# Designing a minibinder against a head decoration protein

The target is a head decoration protein from Alphaproteobacteria.

Target sequence: MGIVFQEGRHAGEFLVSEGNGNIARETGTIKAGVGHLEAGAVLGQITADKTFVPVNPDATDGSQTAKAILFAGVNATTTAQRATLMVRLCEVNAEALVWPSGTTGAEIAAALAQLADHFIIAR

Starting binder: SSSSSELEAEIRLYDMIIKRAKKNFKEYKKELEEELEEVKENGDDDDDDDGKTVEEVEEELKALEEFGKKALKYFERKKKEAEKKLS

Predicted structure:
């Protein structure tokens, strides 16, 4: 019997529009050890080393603040990964965003407000 | 139980977003204007080709203005919609 391989979310599937040119995107480093992250994952940044991890509202290391959305899936289980990040001036489909397990509606709203500070529209 | 206090919280949320986004717009614009001035002063004589051109920075400034206006208009509309529901 065949095994059906299904990829995760496609790159940029969450993205509705973005500012022209390169203004909306940056390249960042996904921290080693965070595992497989999907396109649309909402990320915070560790202040000490500037690496990105899934946003963690309970953290105090900087990752409690939503700063980016992962453009394409990466596997950072054993090694850090360079990745394209949406960081400003884009419109995204809120339902297509990916949150850590257990993230509450209030935590999602707060994170979306943090992204909105940088002109990320989640609709 | 959800309508009045939730609408008031939503209005406060968008008001905060609008204020912070306007501040961030000014900072982004300042950074791009400083970069534009640096690129103009250096011209195209840099041996390194990983820098931005004048045209690229000008395009980013235009994108900031256009998308920033779009986003602020959206946030203002969401705030006004919540205000109408409250009244």
């Amino acid at each position: 019997m065949g095994i059906v391989f299904q990829e995760g979310r496609h790159a940029g599937e969450f993205l509705v529009s973005e500012g022209n040119g390169n203004i909306a995107r940056e390249t960042g480093t996904i921290k080693a050890g965070v595992g497989h992250l999907e396109a649309g994952a909402v990320l915070g940044q560790i202040t000490a080393d500037k690496t990105f991890v899934p946003v963690n509202p309970d953290a105090t290391d900087g990752s409690q603040t939503a700063k980016a959305i992962l453009f394409a899936g990466v596997n950072a289980t054993t090694t850090a990964q360079r990745a394209t990040l949406m960081v400003r001036l884009c419109e995204v489909n809120a339902e297509a965003l990916v949150w850590p397990s257990g993230t509450t509606g209030a935590e999602i709203a707060a994170a979306l407000a943090q992204l909105a500070d940088h002109f990320i529209i989640a609709r | 139980s959800s309508s009045s206090s939730e609408l008031e919280a939503e209005i406060r949320l968008y008001d905060m977003i609008i204020k912070r986004a306007k501040k961030n717009f000014k900072e982004y614009k300042k950074e791009l204007e400083e970069e534009l001035e640096e690129v103009k002063e250096n011209g195209d004589d840099d041996d390194d080709d990983d820098g931005k051109t004048v045209e690229e920075v000008e395009e980013e400034l235009k994108a900031l203005e256009e998308f920033g206006k779009k986003a602020l208009k959206y946030f203002e509309r969401k705030k006004k919609e919540a205000e109408k529901k409250l009244s």

Every structure and binding outcome here is a computer prediction, not a measurement.

## Helix 2 and the target's strands

What does K70G+A71W do in the binder's second helix? It is predicted to bind far worse than the start. Glycine gives up Lys70's salt bridge to target Glu91, while Trp71 keeps alanine's contacts with target Phe119 and Ile121 and reaches Glu91. Lost charge pairing, glycine's poor helix-forming tendency or tryptophan's bulk could each be responsible.

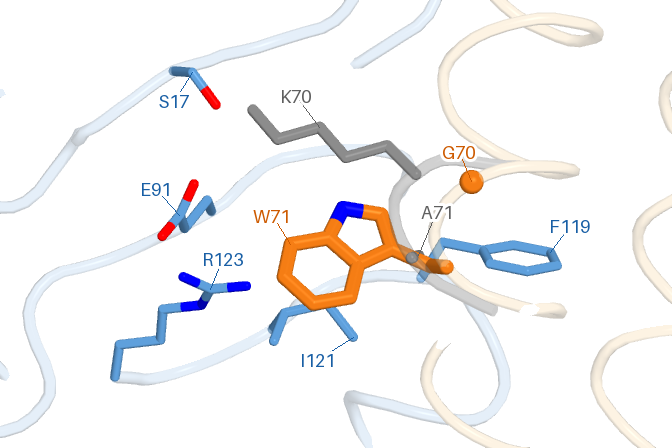
K70G+A71W near target Glu91, Phe119 and Ile121, with old side chains gray, new ones orange and target residues blue. Only one of the repeated predictions is pictured each time, with dashes for its possible hydrogen bonds; the description keeps to bonds found in a majority of the models.

How does E60L+F67H fare on the same helix? It scores far below the start. Leu60 meets target Ile23 as glutamate did. Phe67, however, lay across target Glu18, Gly19, Leu89, Cys90, Glu91 and Ile121, and the smaller, more polar histidine retains only Leu89. That loss is the likelier cause, though the changes are not tested separately.

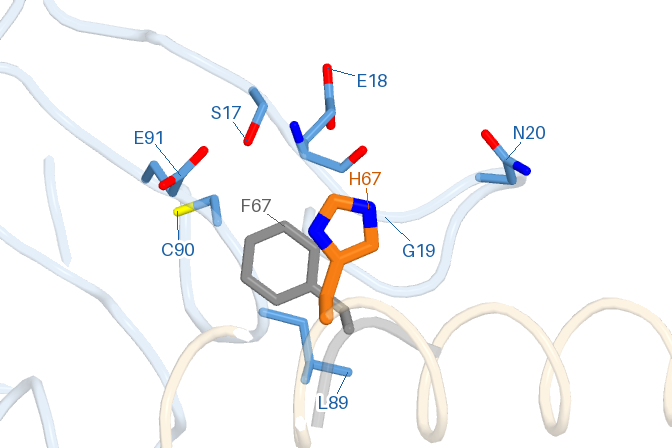
F67H beside target Glu18, Gly19, Leu89, Cys90 and Glu91.

What about L64Q, a turn away? Predicted binding is worse. Leu64 rests against target Leu89, whereas glutamine only grazes it and target Ile23. A polar amide is probably a poor partner for these greasy side chains.

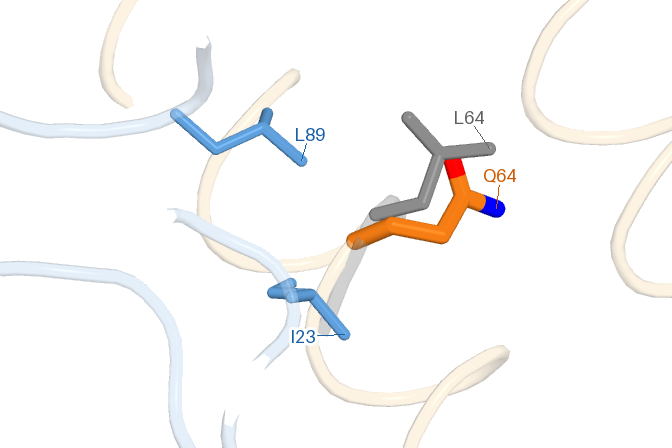
L64Q with target Ile23 and Leu89.

And Y74V, farther along the helix? This round scores above the start and becomes the current lead. Valine touches target Ile121 just as tyrosine did, so the contacts leave the gain unexplained.

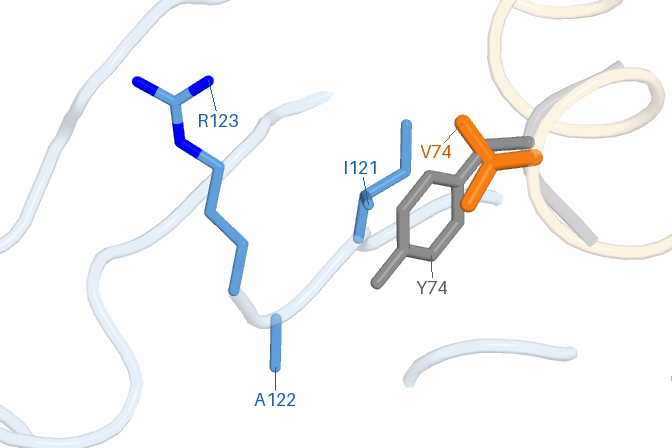
Y74V next to target Ile121, Ala122 and Arg123.

What happens with L64W? The design falls far below the current lead, and the model cannot place it reliably on the target. Tryptophan may be too large for the space leucine fills beside target Leu89.

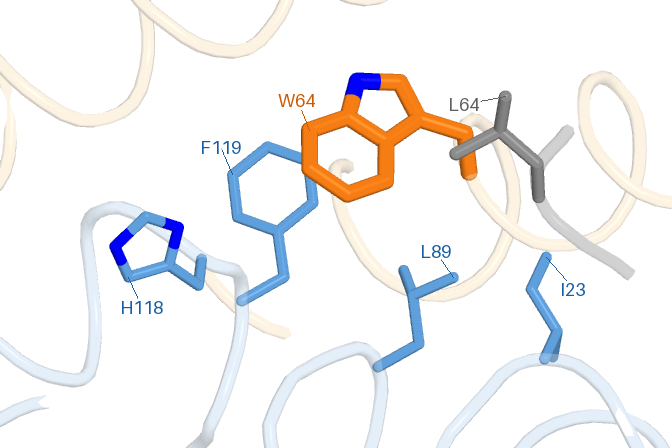
L64W in relation to target Ile23, Leu89 and Phe119.

Does L64F behave differently? It is also predicted to bind worse, though less drastically. The ring keeps target Leu89 and adds Phe119, but binder Ile17, Arg20 and Ala21 lose packing against target Ala116, Asp117 and Phe119, respectively. Extra bulk here may shift helix 1 out of position.

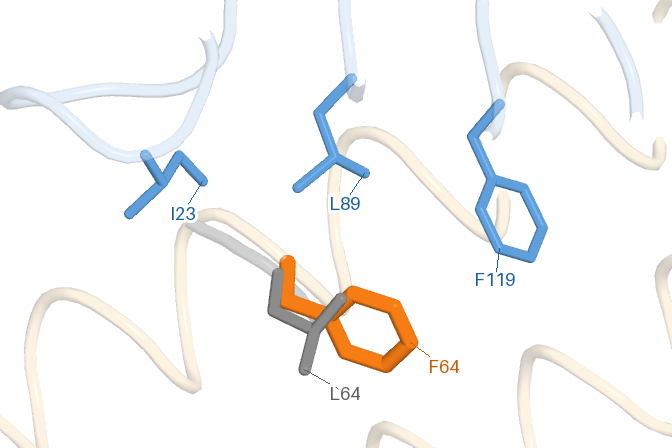
L64F among target Ile23, Leu89 and Phe119.

Where does F67M+K85A land? Far below the current lead. Binder position 85 has no lasting target contact with either side chain. Met67 holds on to target Leu89 and Cys90 but lets go of Ser17, Glu18, Glu91 and Ile121, suggesting that a flexible chain covers this surface less well than a flat ring.

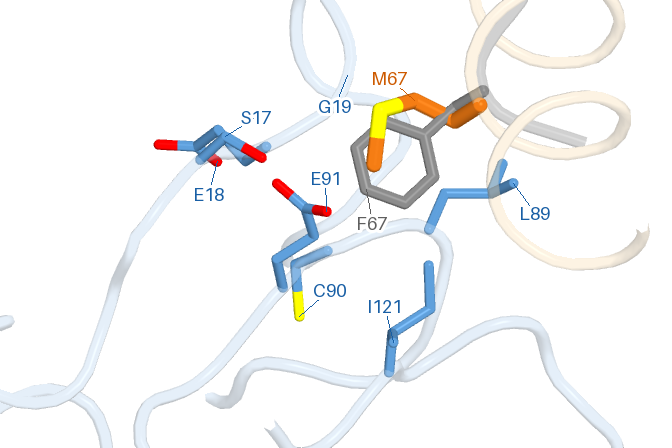
F67M facing target Ser17, Glu18, Leu89, Cys90, Glu91 and Ile121.

## Both helices and the target's loops

What comes of N24Y+Y28F in helix 1? Modelled binding is much worse. Tyr24 trades asparagine's hydrogen bond to the backbone of target Asp117 for one to Arg88, and adds packing on Phe119. Phe28 still leans on target Arg88 and reaches Ile23, but without a hydroxyl it cannot hydrogen bond to Arg88 or His118. The new packing apparently fails to replace the original polar contacts.

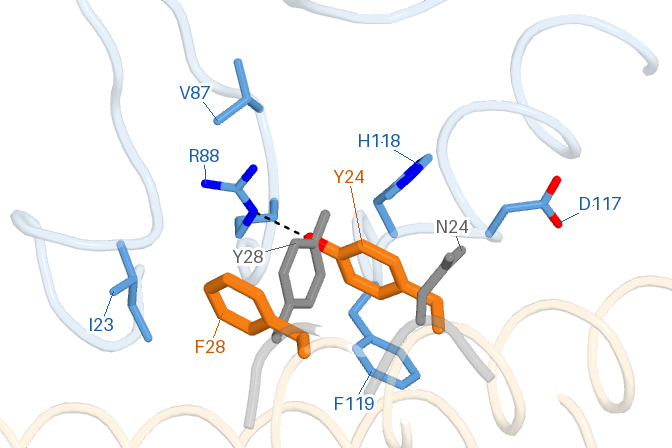
N24Y+Y28F around target Arg88, Asp117, His118 and Phe119.

How about L32F+A63Q, with a change in each helix? The pair scores well below the current lead. Phe32 settles on target Ile23, which leucine only brushed. Ala63 sat against target Gly19 and Asn20, while glutamine leaves Gly19 and hydrogen bonds to the Asn20 backbone. Binder Phe67 also loses target Glu91, so the larger residues may disturb the fit nearby.

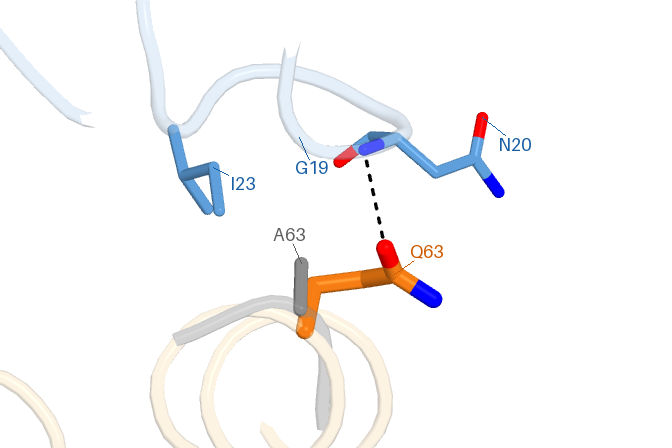
A63Q alongside target Gly19, Asn20 and Ile23.

What is the effect of F75I in helix 2? It is predicted to bind much worse. Phe75 reaches Ala116 on a target helix, but isoleucine contacts target Ile121 instead, and binder Phe67 and Val74 both lose Ile121. The shorter, branched side chain seems to rearrange this hydrophobic cluster.

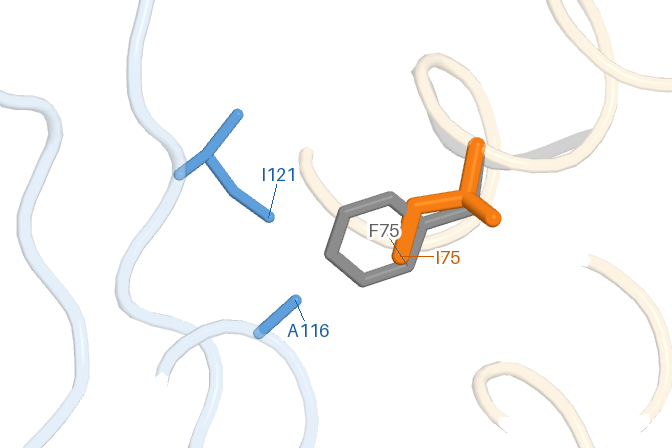
F75I with target Ala116 and Ile121.

How does Y28A+K70R compare? It also ranks far below the current lead. Arg70 preserves the salt bridge to target Glu91 and adds contact with Ile121. Ala28 forfeits tyrosine's hydrogen bonds to target Arg88 and His118 and its packing on Arg88, merely skimming Phe119. Removing the tyrosine looks the costlier change, although this round cannot separate them.

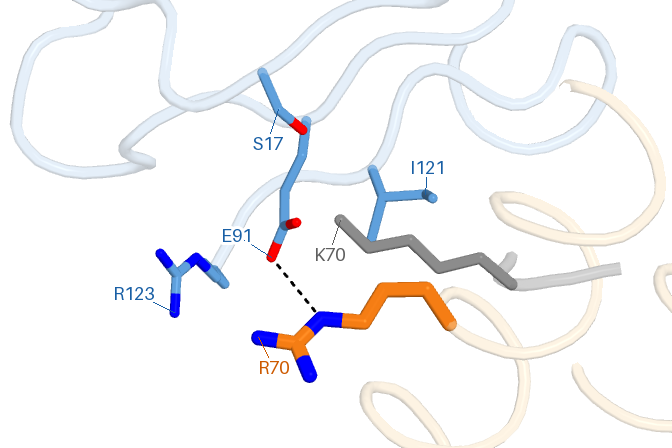
K70R near target Glu91 and Ile121.

## Around target Phe119 and Glu91

What does L72F bring to helix 2? Predicted binding is better, and the current lead now carries both Val74 and Phe72. Either side chain at 72 contacts target Phe119, and an aromatic ring may suit that neighbor better. The contacts alone do not show why, especially as binder Phe67 loses target Glu18 and binder Val74 slips off target Ile121.

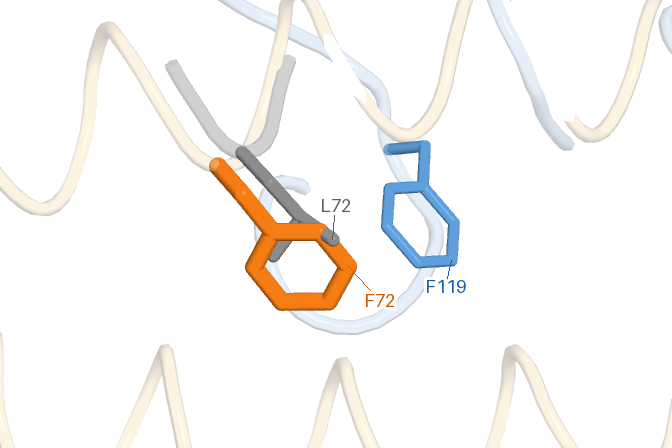
L72F beside target Phe119.

What follows from F67Y+A71Q? The design scores far below the current lead. Tyr67 hydrogen bonds to target Ser17 and the Glu91 backbone but leaves Ile121. Gln71 keeps alanine's packing and bonds to the backbones of target Cys90 and Phe119, while binder Lys70 loses its salt bridge to target Glu91. The new bonds may not repay the cost of burying polar groups.

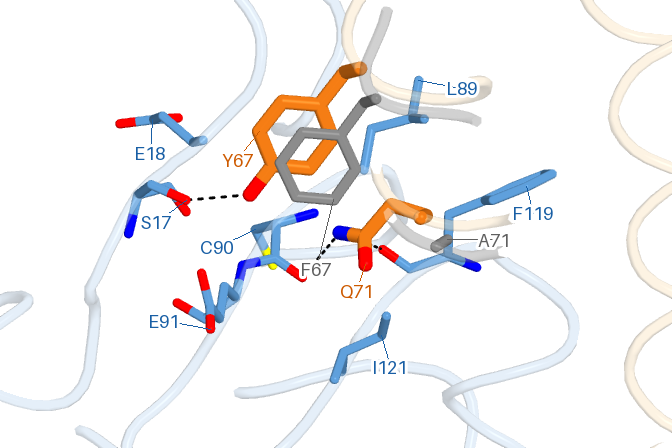
F67Y+A71Q among target Ser17, Cys90, Glu91, Phe119 and Ile121.

And F67Y by itself? It too is predicted to bind far worse, so the drop does not require Gln71. Tyrosine hydrogen bonds to target Ser17 and the Glu18 backbone but gives up phenylalanine's packing on Glu91 and Ile121. With Val74 also barely reaching target Ile121, that residue may be left poorly covered.

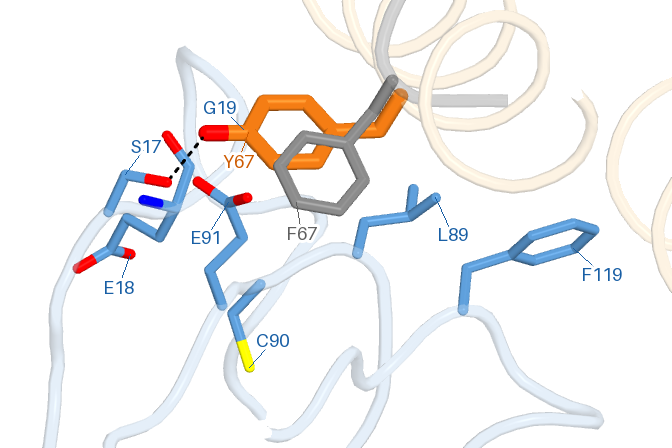
F67Y with target Ser17, Glu18, Leu89 and Glu91.

What does F25E do in helix 1? It scores about level with the current lead and is not kept. Glutamate lies against target Phe119 as phenylalanine did, so this contact apparently does not need a ring.

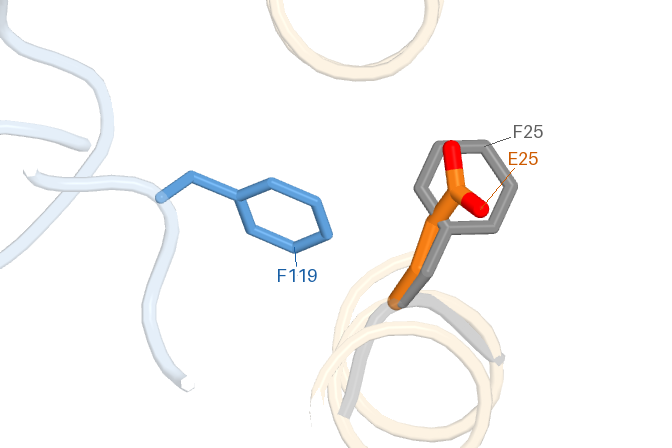
F25E next to target Phe119.

How does F67Y+V74F turn out? It is predicted to bind better and takes over as the current lead. Tyr67 again bonds to target Ser17 and the Glu18 backbone, this time keeping its packing on Glu91. Phe74 covers target Ile121 and Arg123, where valine hardly reached Ile121, and binder Asn24 gains a hydrogen bond to target Asp117.

Since F67Y alone scores far below the same lead, V74F makes the difference, perhaps by covering the Ile121 that tyrosine leaves. V74F is never tried alone, so whether Tyr67 helps is unknown.

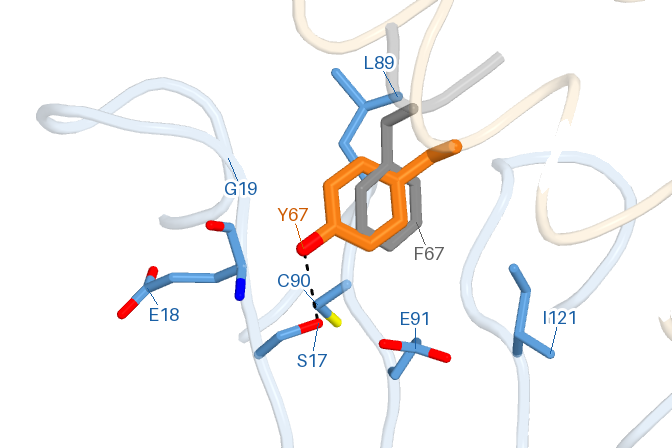
F67Y, from the F67Y+V74F design, against target Ser17, Glu18, Leu89, Cys90 and Glu91.

What about G51A+A71Q? Computed binding is much worse. Position 51, in the binder's loop, stays clear of the target. Gln71 keeps target Ile121, adds Phe119 and hydrogen bonds to Glu91, but binder Lys70 loses packing on that glutamate, and binder Asn24 loses its bond to the target Asp117 backbone. Glutamine may crowd the site, though an effect from the loop cannot be excluded.

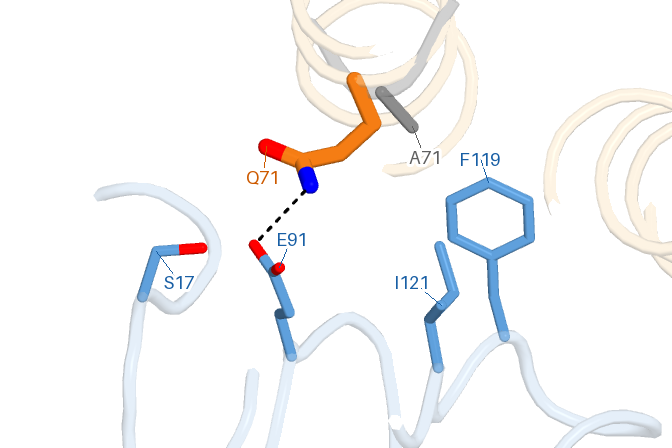
A71Q near target Glu91, Phe119 and Ile121, with the old binder laid onto the new pose.

What happens with R20W+L64A, a change in each helix? It scores far below the current lead and yields no trustworthy binding arrangement. Arg20 formed a salt bridge with target Asp117, which tryptophan cannot make, and Leu64 nestled against target Leu89 and Phe119, which alanine is probably too short to do. Either loss could matter.

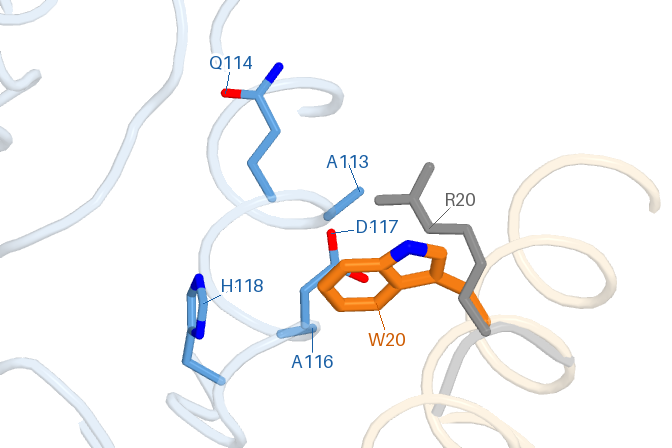
R20W near target Ala113, Ala116 and Asp117, with the variant laid onto the earlier design's pose.

## What this target wants

The best design is the one produced by F67Y+V74F. It differs from the start by F67Y, L72F and Y74F, and is predicted to bind far better, with a confidently modelled interface.

Its sequence: SSSSSELEAEIRLYDMIIKRAKKNFKEYKKELEEELEEVKENGDDDDDDDGKTVEEVEEELKALEEYGKKAFKFFERKKKEAEKKLS

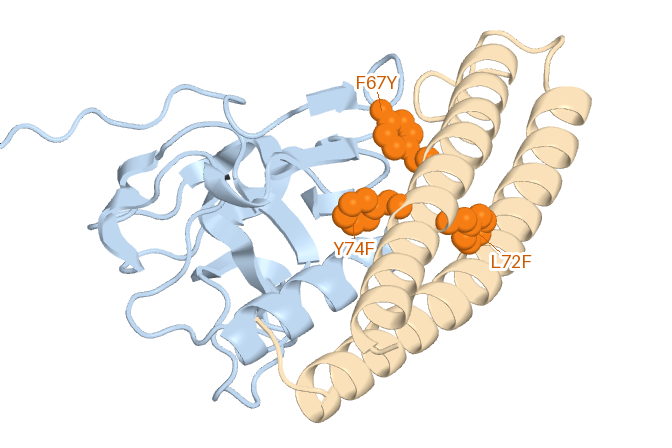
The final complex, with the target pale blue, the binder pale orange and side chains that differ from the start as orange spheres.

The predictions favor a hydrophobic center over target Leu89, Phe119 and Ile121. On binder helix 2, that means leucine at 64, a broad aromatic ring at 67, a small alanine at 71 and phenylalanine at 75 to reach target Ala116. Tyrosine at 67 is favored only alongside Phe74, which covers target Ile121 and Arg123. Phenylalanine also beats leucine at 72, although it has no steady target contact in the best design.

Around that center, the favored designs keep binder Arg20 and Asn24 paired with target Asp117, binder Lys70 with target Glu91, and binder Tyr28 against the target's loops. The evidence for these, and for Ala71, comes from combined changes and is less certain. Binder position 25 tolerates glutamate.

The predictions argue against polar or oversized side chains at 64, histidine or methionine at 67, larger residues at 71 and isoleucine at 75. They also caution against chasing hydrogen bonds at the expense of established packing.